We start with a nanobody sitting against a mostly helical face of its target, an HTH araC/xylS-type domain-containing protein from an Opitutae bacterium.

The target: MVGIIGTVRPYGDGELKWERDDEIGRAVSFIRKNFRKELAIADLIKVSRLNHRKLHRGFVELFGVAPMQFITRTRIEAACDDLLTTSKKLSDIAKENGFYDQSSFTQHFRRQMGITPLKYRKQKGFNYLNYFI

The starting nanobody: EVQLVESGGGLVQAGGSLRLFCAASGFPIIGYSMAWLRQAPGKRREWVALIYFQGITRYADSVKDRFTISRDNAKNTVSLQMNSLKPEDTAIYFCARVFPDKIDLWGQGTQVTVSS

Predicted structure:
Amino acid sequence: MVGIIGTVRPYGDGELKWERDDEIGRAVSFIRKNFRKELAIADLIKVSRLNHRKLHRGFVELFGVAPMQFITRTRIEAACDDLLTTSKKLSDIAKENGFYDQSSFTQHFRRQMGITPLKYRKQKGFNYLNYFI
Amino acid sequence: EVQLVESGGGLVQAGGSLRLFCAASGFPIIGYSMAWLRQAPGKRREWVALIYFQGITRYADSVKDRFTISRDNAKNTVSLQMNSLKPEDTAIYFCARVFPDKIDLWGQGTQVTVSS
Repeated sequence: MVGIIGTVRPYGDGELKWERDDEIGRAVSFIRKNFRKELAIADLIKVSRLNHRKLHRGFVELFGVAPMQFITRTRIEAACDDLLTTSKKLSDIAKENGFYDQSSFTQHFRRQMGITPLKYRKQKGFNYLNYFI
Repeated sequence: EVQLVESGGGLVQAGGSLRLFCAASGFPIIGYSMAWLRQAPGKRREWVALIYFQGITRYADSVKDRFTISRDNAKNTVSLQMNSLKPEDTAIYFCARVFPDKIDLWGQGTQVTVSS
């Protein structure tokens, strides 16, 4: 088993279930390795060998979000870490995490987090990290 | 159903080691960031360790170099190796699912008691 979790091979014709889970696992692994670069649904279709409909369904079933939303949330999570642990400029954080530019990054960040990246950094993300507590 | 179940807690002498496990069911752990938090008697819950989706790990200063978070995607588990334990590490330890910067699933916790 390489990187696919949460599935058990059913007896009989269970190969399809494992292959679908393996197929989503390939897409997830590809995102983990490449989220900082440009990614399109076509890339995920290629590495997973799923059509668009099956890819979308698999991500919604397993993660509750569409594949492109999964990528965006992954980028936002990495950016949150950079905002709290480095002094890098917002423009550098945006590009290094796969956003086209700072404007696009700020727009997506605000939509996902409810505040700007600059405000998140200044607050040290304290209000959100207190939910850990 | 979707749940996290912690295990491996217990009583251990200061200086000792303990390994906690968190079993996830109902979702594949590979797609999430995961965390360990703890709550000591009379204290607020605090984060201990975090493993991001992409694999980067972070630790609270109080446990850095003593604790190691890891995950086993094949077993769908997260673990916390705790070395050089101190009485102040005594707490209930919780496993949590994180996405992206908020906890959306908690375990019930496992007690760790470190005696002097």

Numbering is sequential along each chain, with no antibody scheme applied. Every structure and binding effect here is computed rather than measured.

The nanobody's CDR1 lies over the target's Val28, Leu62 and Phe63, and its Ser33 hydrogen-bonds to the target's Glu77. CDR2 stretches from the target's Arg32 and Phe35 across to Asp81. CDR3 meets the target's Arg73, Glu77, Met113 and Phe132, while the framework touches the target's C-terminal end. This design is our initial running best, and all substitutions are in the nanobody.

Let's look at F53W, where the prediction is sharply reduced binding. The original Phe53, in CDR2, nestles among the target's Val28, Arg32, Phe70 and Thr74, with a backbone hydrogen bond to Arg32. With tryptophan, the complex cannot be placed reliably. The larger ring may be awkward here, but we have no trustworthy contacts to check that against.

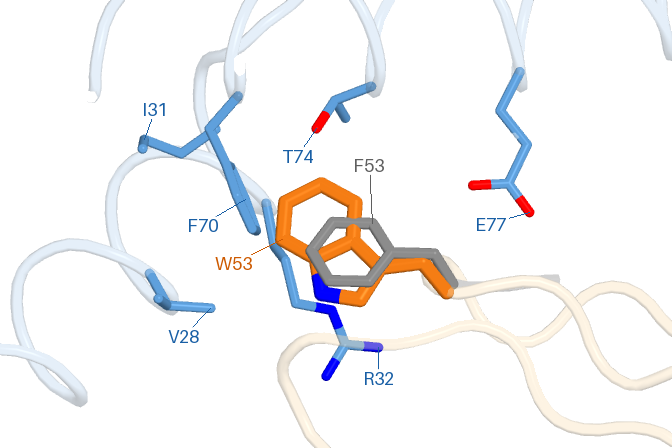
F53W near the target's Val28, Arg32, Phe70 and Thr74, with the old side chain gray, the new one orange and target residues blue. In every panel, a dashed line is a polar contact in that particular model; only those that persist from model to model count as bonds in the text.

The predicted outcome of S33R/I103Y is a large loss of binding. Ser33 had its hydrogen bond to the target's Glu77, and Ile103, in CDR3, lay against the target's Phe132. Arginine near glutamate sounds attractive, yet no dependable binding arrangement emerges. Both side chains grow, and we cannot tell which is responsible.

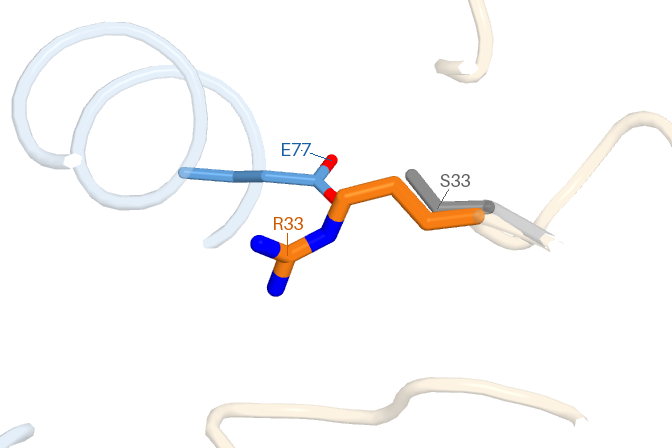
S33R beside the target's Glu77, with the variant laid onto the earlier design's pose.

In the Q54I variant, the modelled bond with the target is much stronger than in the running best. Gln54, in CDR2, touched the target's Phe35. Isoleucine keeps that contact and adds Ala78 as the nanobody repositions. Both partners are nonpolar, so a branched hydrocarbon plausibly suits them better than an amide does. Q54I becomes the running best.

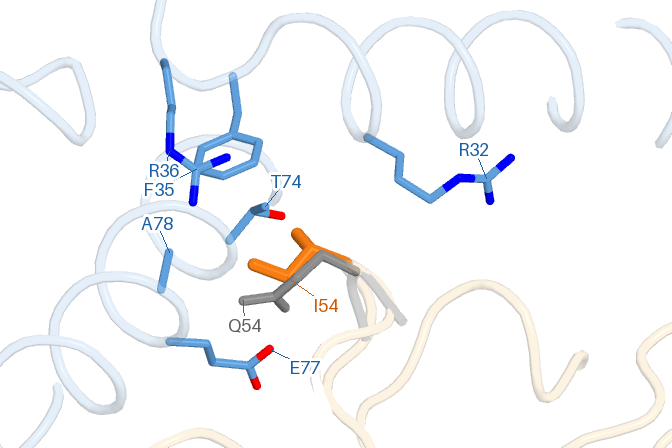
Q54I with the target's Phe35, Ala78 and neighbouring residues.

Seemingly, the K102M variant's predicted affinity is about the same as that of the running best. Lys102, in CDR3, only grazes the target's Tyr131, and methionine brushes Tyr131 and Phe132 just as lightly. The pose moves, bringing the nanobody's Pro100 against the target's Met113. Position 102 appears too peripheral for this swap to matter, and we keep lysine.

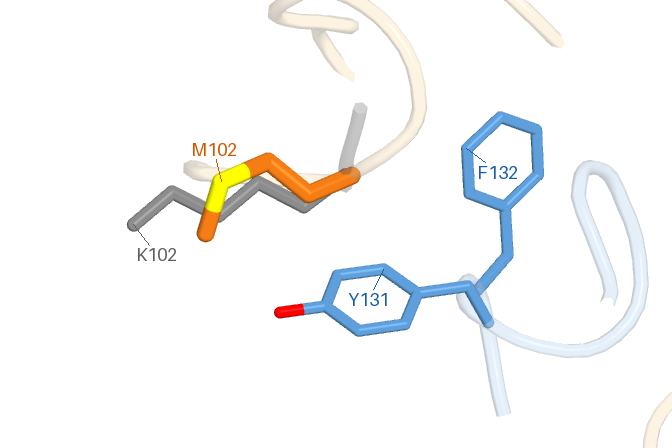
K102M beside the target's Tyr131 and Phe132.

In the I54T variant, computed recognition of the target is poorer than in the running best. Threonine still meets the target's Phe35 but gives up Ala78, and the nanobody's Asp101 loses the target's Met113. Threonine is branched like isoleucine, but shorter and more polar. Together with the glutamine result, this suggests the site rewards a nonpolar group that spans Phe35 and Ala78.

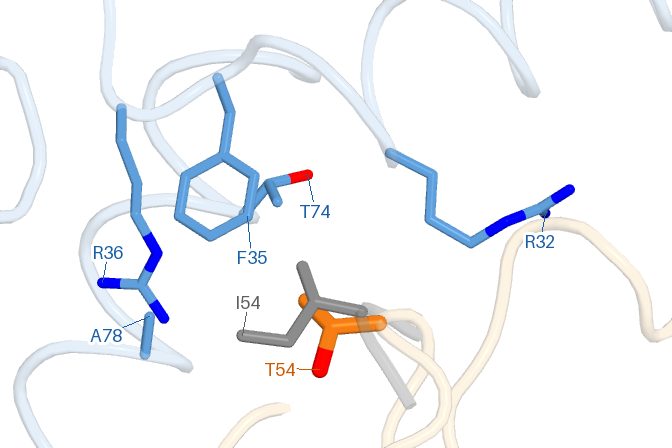
I54T with the target's Phe35, Ala78 and neighbouring residues.

Now take F53N, which is predicted to reduce binding. In a shifted pose, asparagine touches the target's Arg32 and makes a backbone hydrogen bond to it, but the phenyl ring's contacts with Val28, Phe70 and Thr74 are gone. A small amide probably cannot replace that much nonpolar surface.

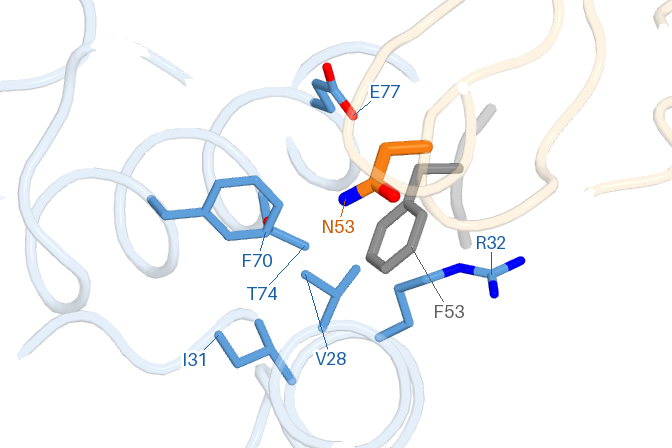
F53N among the target's Val28, Arg32, Phe70 and Thr74.

The computed outcome of F27P/F53R is a severe loss of binding. Phe27, in CDR1, only skimmed the target's Leu62, whereas Phe53 occupied the patch around Val28 and Phe70. The variant has no reliable placement. Arginine would bring positive charge near the target's Arg32, and proline could distort CDR1, but these possibilities cannot be separated.

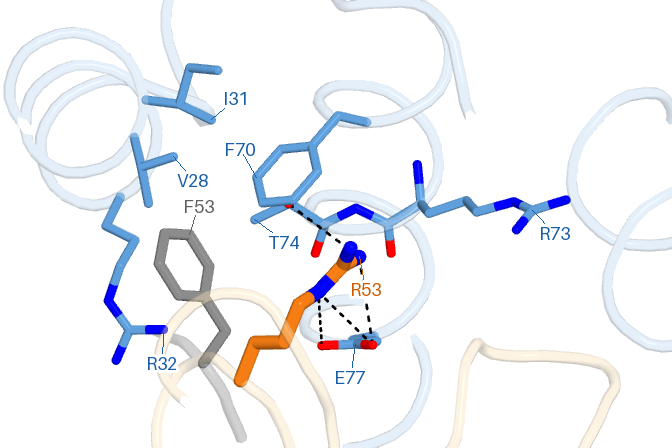
F53R among the target's Val28, Arg32, Phe70 and Arg73.

In the P28L variant, the bond with the target is expected to be weaker than in the running best. Pro28, in CDR1, rests against the target's Leu62 and Phe63. Leucine keeps Leu62 but trades Phe63 for Asp21, a poor partner for a hydrocarbon. The pose shifts, and the nanobody's Ile30 gains a backbone hydrogen bond to the target's Arg32. Proline's compact ring seems the better fit.

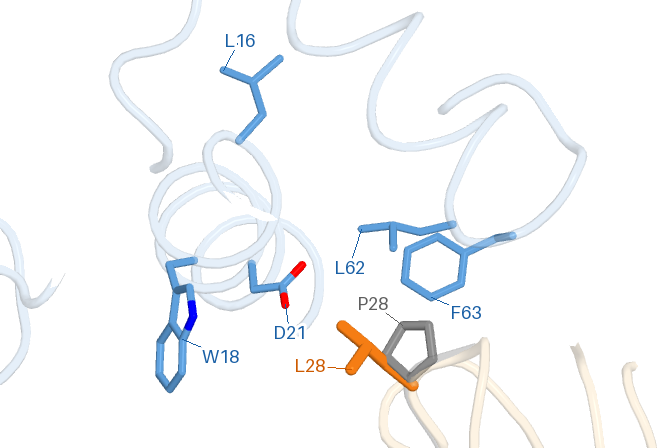
P28L near the target's Asp21, Leu62 and Phe63.

We meet F53W again, this time alongside Ile54, and its predicted affinity is lower than that of the running best. Here we can inspect the contacts. Tryptophan keeps phenylalanine's partners, adds the target's Ile31 and hydrogen-bonds to Thr74. However, the nanobody moves, and its Pro28 leaves the target's Phe63. Accommodating the bigger ring may cost more than the added contacts return.

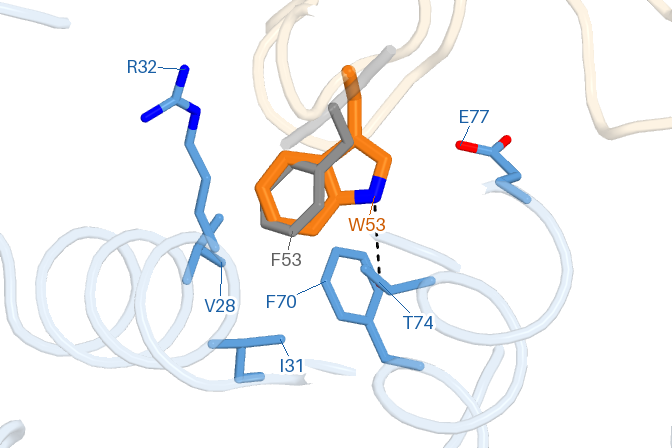
F53W among the target's Val28, Ile31, Arg32, Phe70 and Thr74.

In the F53V/D101S variant, modelled recognition is poorer than in the running best. Val53 makes backbone hydrogen bonds to the target's Arg32 and Glu77 but loses the ring's packing. Ser101, in CDR3, touches the target's Met113 as aspartate did. The altered pose also brings the nanobody's Arg71 near the like-charged Arg32. The missing ring is a plausible cause, though the serine may contribute.

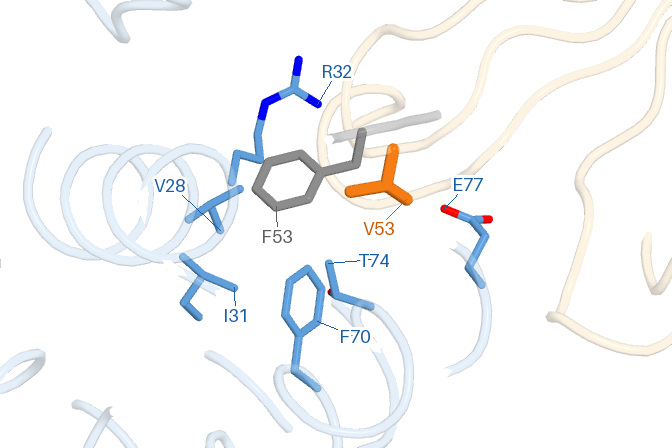
F53V among the target's Val28, Arg32, Phe70 and Glu77.

Turning to Y52R, the prediction is enhanced binding. Tyr52, in CDR2, lay against the target's Glu77 and Asp81 without offering either a countercharge. Arginine stays against Glu77 and forms salt bridges with both, which likely explains the gain. The pose adjusts, and the nanobody's Pro100 picks up the target's Met113. The running best now carries Y52R/Q54I.

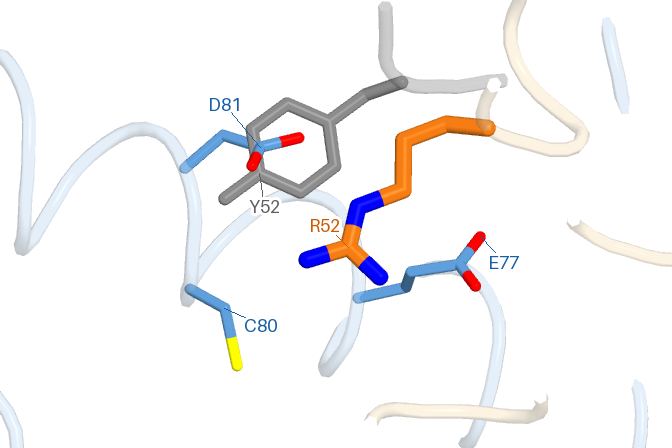
Y52R with the target's Glu77, Cys80 and Asp81.

The predicted outcome of R52H is a steep loss of binding. Histidine touches the target's Asp81 and hydrogen-bonds to it, but the salt bridges and the Glu77 contact disappear. Elsewhere, the nanobody's Phe53 gains a backbone hydrogen bond to the target's Arg32, while its Arg71 comes unfavorably close to that same residue. Shorter and mostly neutral, histidine seems to lack the reach and charge this acidic patch rewards.

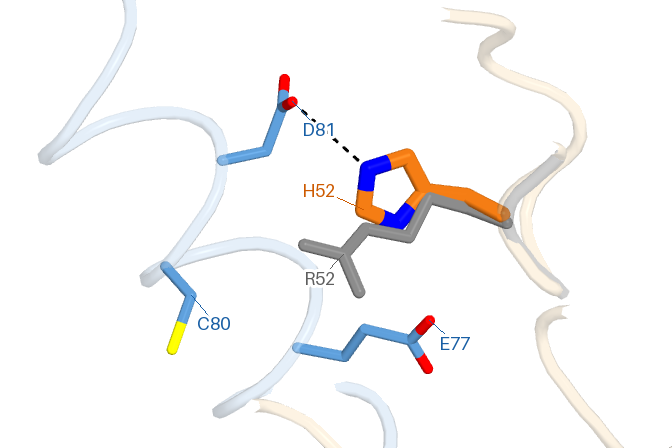
R52H with the target's Glu77, Cys80 and Asp81.

In the F27L/Y32L variant, the computed bond is weaker than in the running best. Phe27 only grazed the target's Leu62, but Tyr32, also in CDR1, hydrogen-bonded to the Leu62 backbone and leaned on Phe63. Neither leucine holds a lasting contact. CDR3 moves too, with Pro100 exchanging the target's Gln112 for Cys80 and Asp101 leaving the target's Met113. Tyrosine had more to lose, but neither substitution is tested alone.

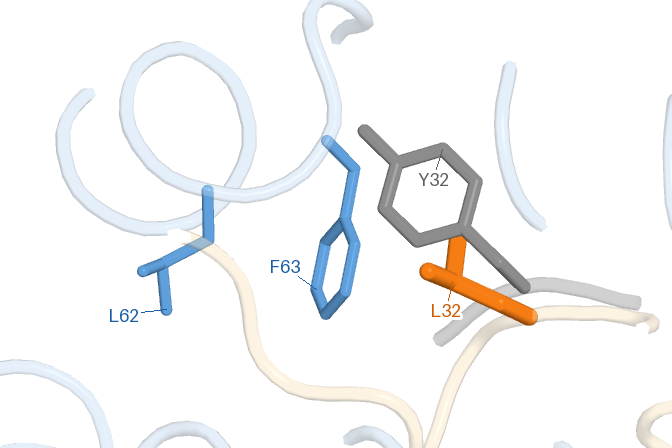
Y32L beside the target's Leu62 and Phe63.

Seemingly, the F99Y/D101T variant's modelled affinity is lower than that of the running best. In CDR3, Phe99 touched the target's Arg73 and Glu77, whereas tyrosine meets Val65, Phe70 and Arg73. Thr101 keeps the target's Met113 but lacks aspartate's hydrogen bond to Tyr120. As the pose changes, the nanobody's Pro100 loses the target's Gln112 and Met113. Either substitution might be unsettling the loop.

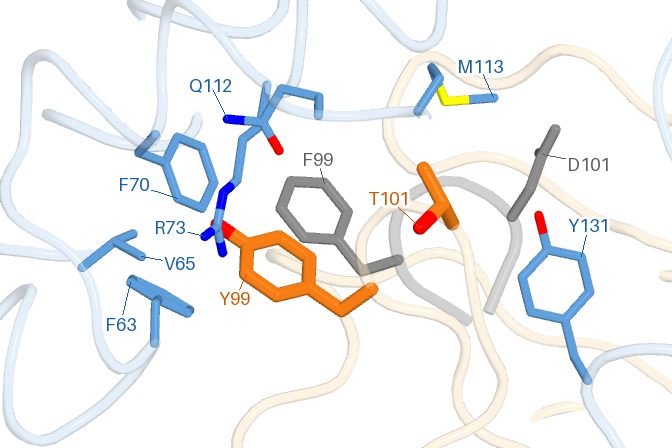
F99Y/D101T with target residues including Val65, Phe70, Arg73, Gln112 and Met113.

In the P28S variant, predicted recognition is poorer than in the running best. By now Pro28 touches the target's Trp18 as well as Leu62 and Phe63, and serine maintains none of these contacts. A small hydroxyl offers little to such nonpolar neighbours. Since leucine also fell short, proline's shape or rigidity probably matters along with its hydrophobicity.

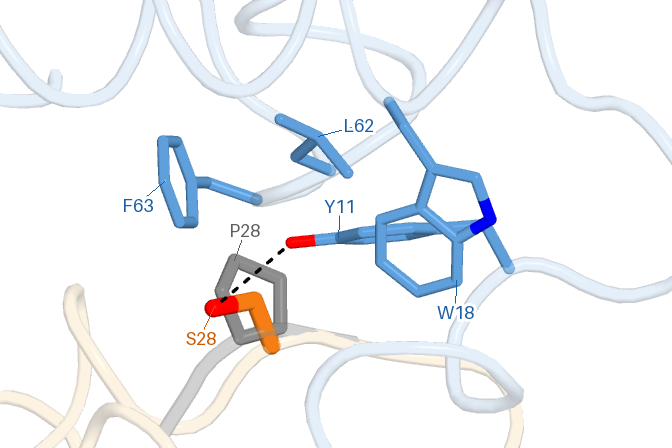
P28S near the target's Trp18, Leu62 and Phe63.

Consider S33I, which is predicted to reduce binding drastically. Isoleucine removes the hydroxyl that could hydrogen-bond to the target's Glu77 and puts nonpolar bulk beside that charge. No credible arrangement of the complex is found. With the earlier arginine-containing variant, this suggests that position 33 needs to stay small and polar.

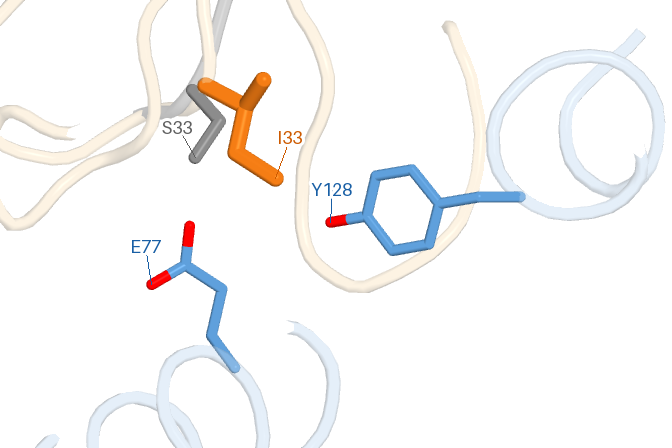
S33I near the target's Glu77 and Tyr128.

The predicted outcome of I30D/I56S is a gain in binding. In CDR1, Ile30 touched the target's Trp18, Glu19 and Val28, while aspartate instead makes a backbone hydrogen bond to Arg32. In CDR2, Ile56 merely lay against the target's Asp81, whereas serine hydrogen-bonds to it. The nanobody resettles, so that its Phe53 gains backbone hydrogen bonds to the target's Arg32 and Glu77, and its Arg58 meets the target's Leu84. Arg52 gives up its salt bridge to Glu77. Better polar matching may explain the gain, though neither substitution can be credited alone. Both are carried forward.

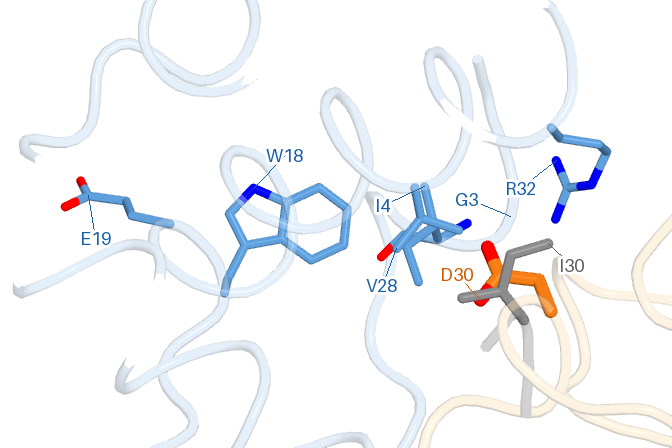
I30D near the target's Trp18, Glu19, Val28 and Arg32.

That makes I30D/Y52R/Q54I/I56S the best design overall. It is predicted to bind far better than the starting nanobody, and its interface is modelled with confidence.

The final nanobody: EVQLVESGGGLVQAGGSLRLFCAASGFPIDGYSMAWLRQAPGKRREWVALIRFIGSTRYADSVKDRFTISRDNAKNTVSLQMNSLKPEDTAIYFCARVFPDKIDLWGQGTQVTVSS

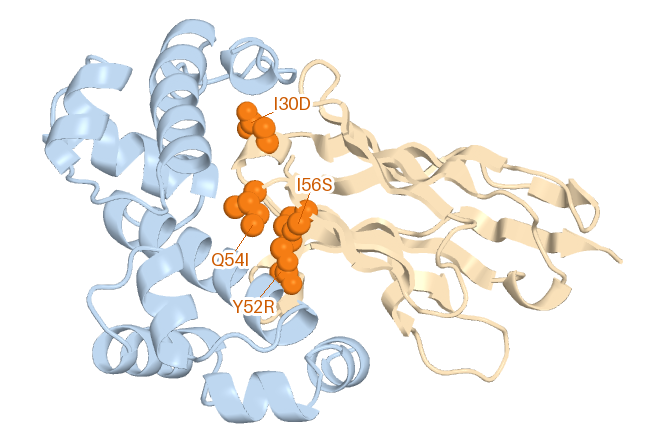
The whole final complex, with the target pale blue, the nanobody pale orange and the side chains that differ from the start as orange spheres.

So what does this target want? In CDR2, the predictions favor phenylalanine at 53, against the target's Val28, Arg32, Phe70 and Thr74, and isoleucine at 54, spanning the target's Phe35 and Ala78. At 52 they favor a long, positive arginine facing the target's Glu77 and Asp81, with the Asp81 salt bridge persisting in the final design.

In CDR1, they favor compact proline at 28 against the target's Leu62 and Phe63, and small, polar serine at 33 for the target's Glu77. The nanobody's Asp30 and Ser56 are supported as a pair. Its Tyr32, Phe99 and Asp101 look worth keeping, although each was changed only alongside another residue, while position 102 appears tolerant.

The predictions argue against enlarging or removing the ring at 53, polar residues at 54, histidine at 52, leucine or serine at 28, and bulk at 33. Across this interface, they favor nonpolar side chains of the right size on the hydrophobic patches, and charged or hydrogen-bonding partners for the acidic residues beside them.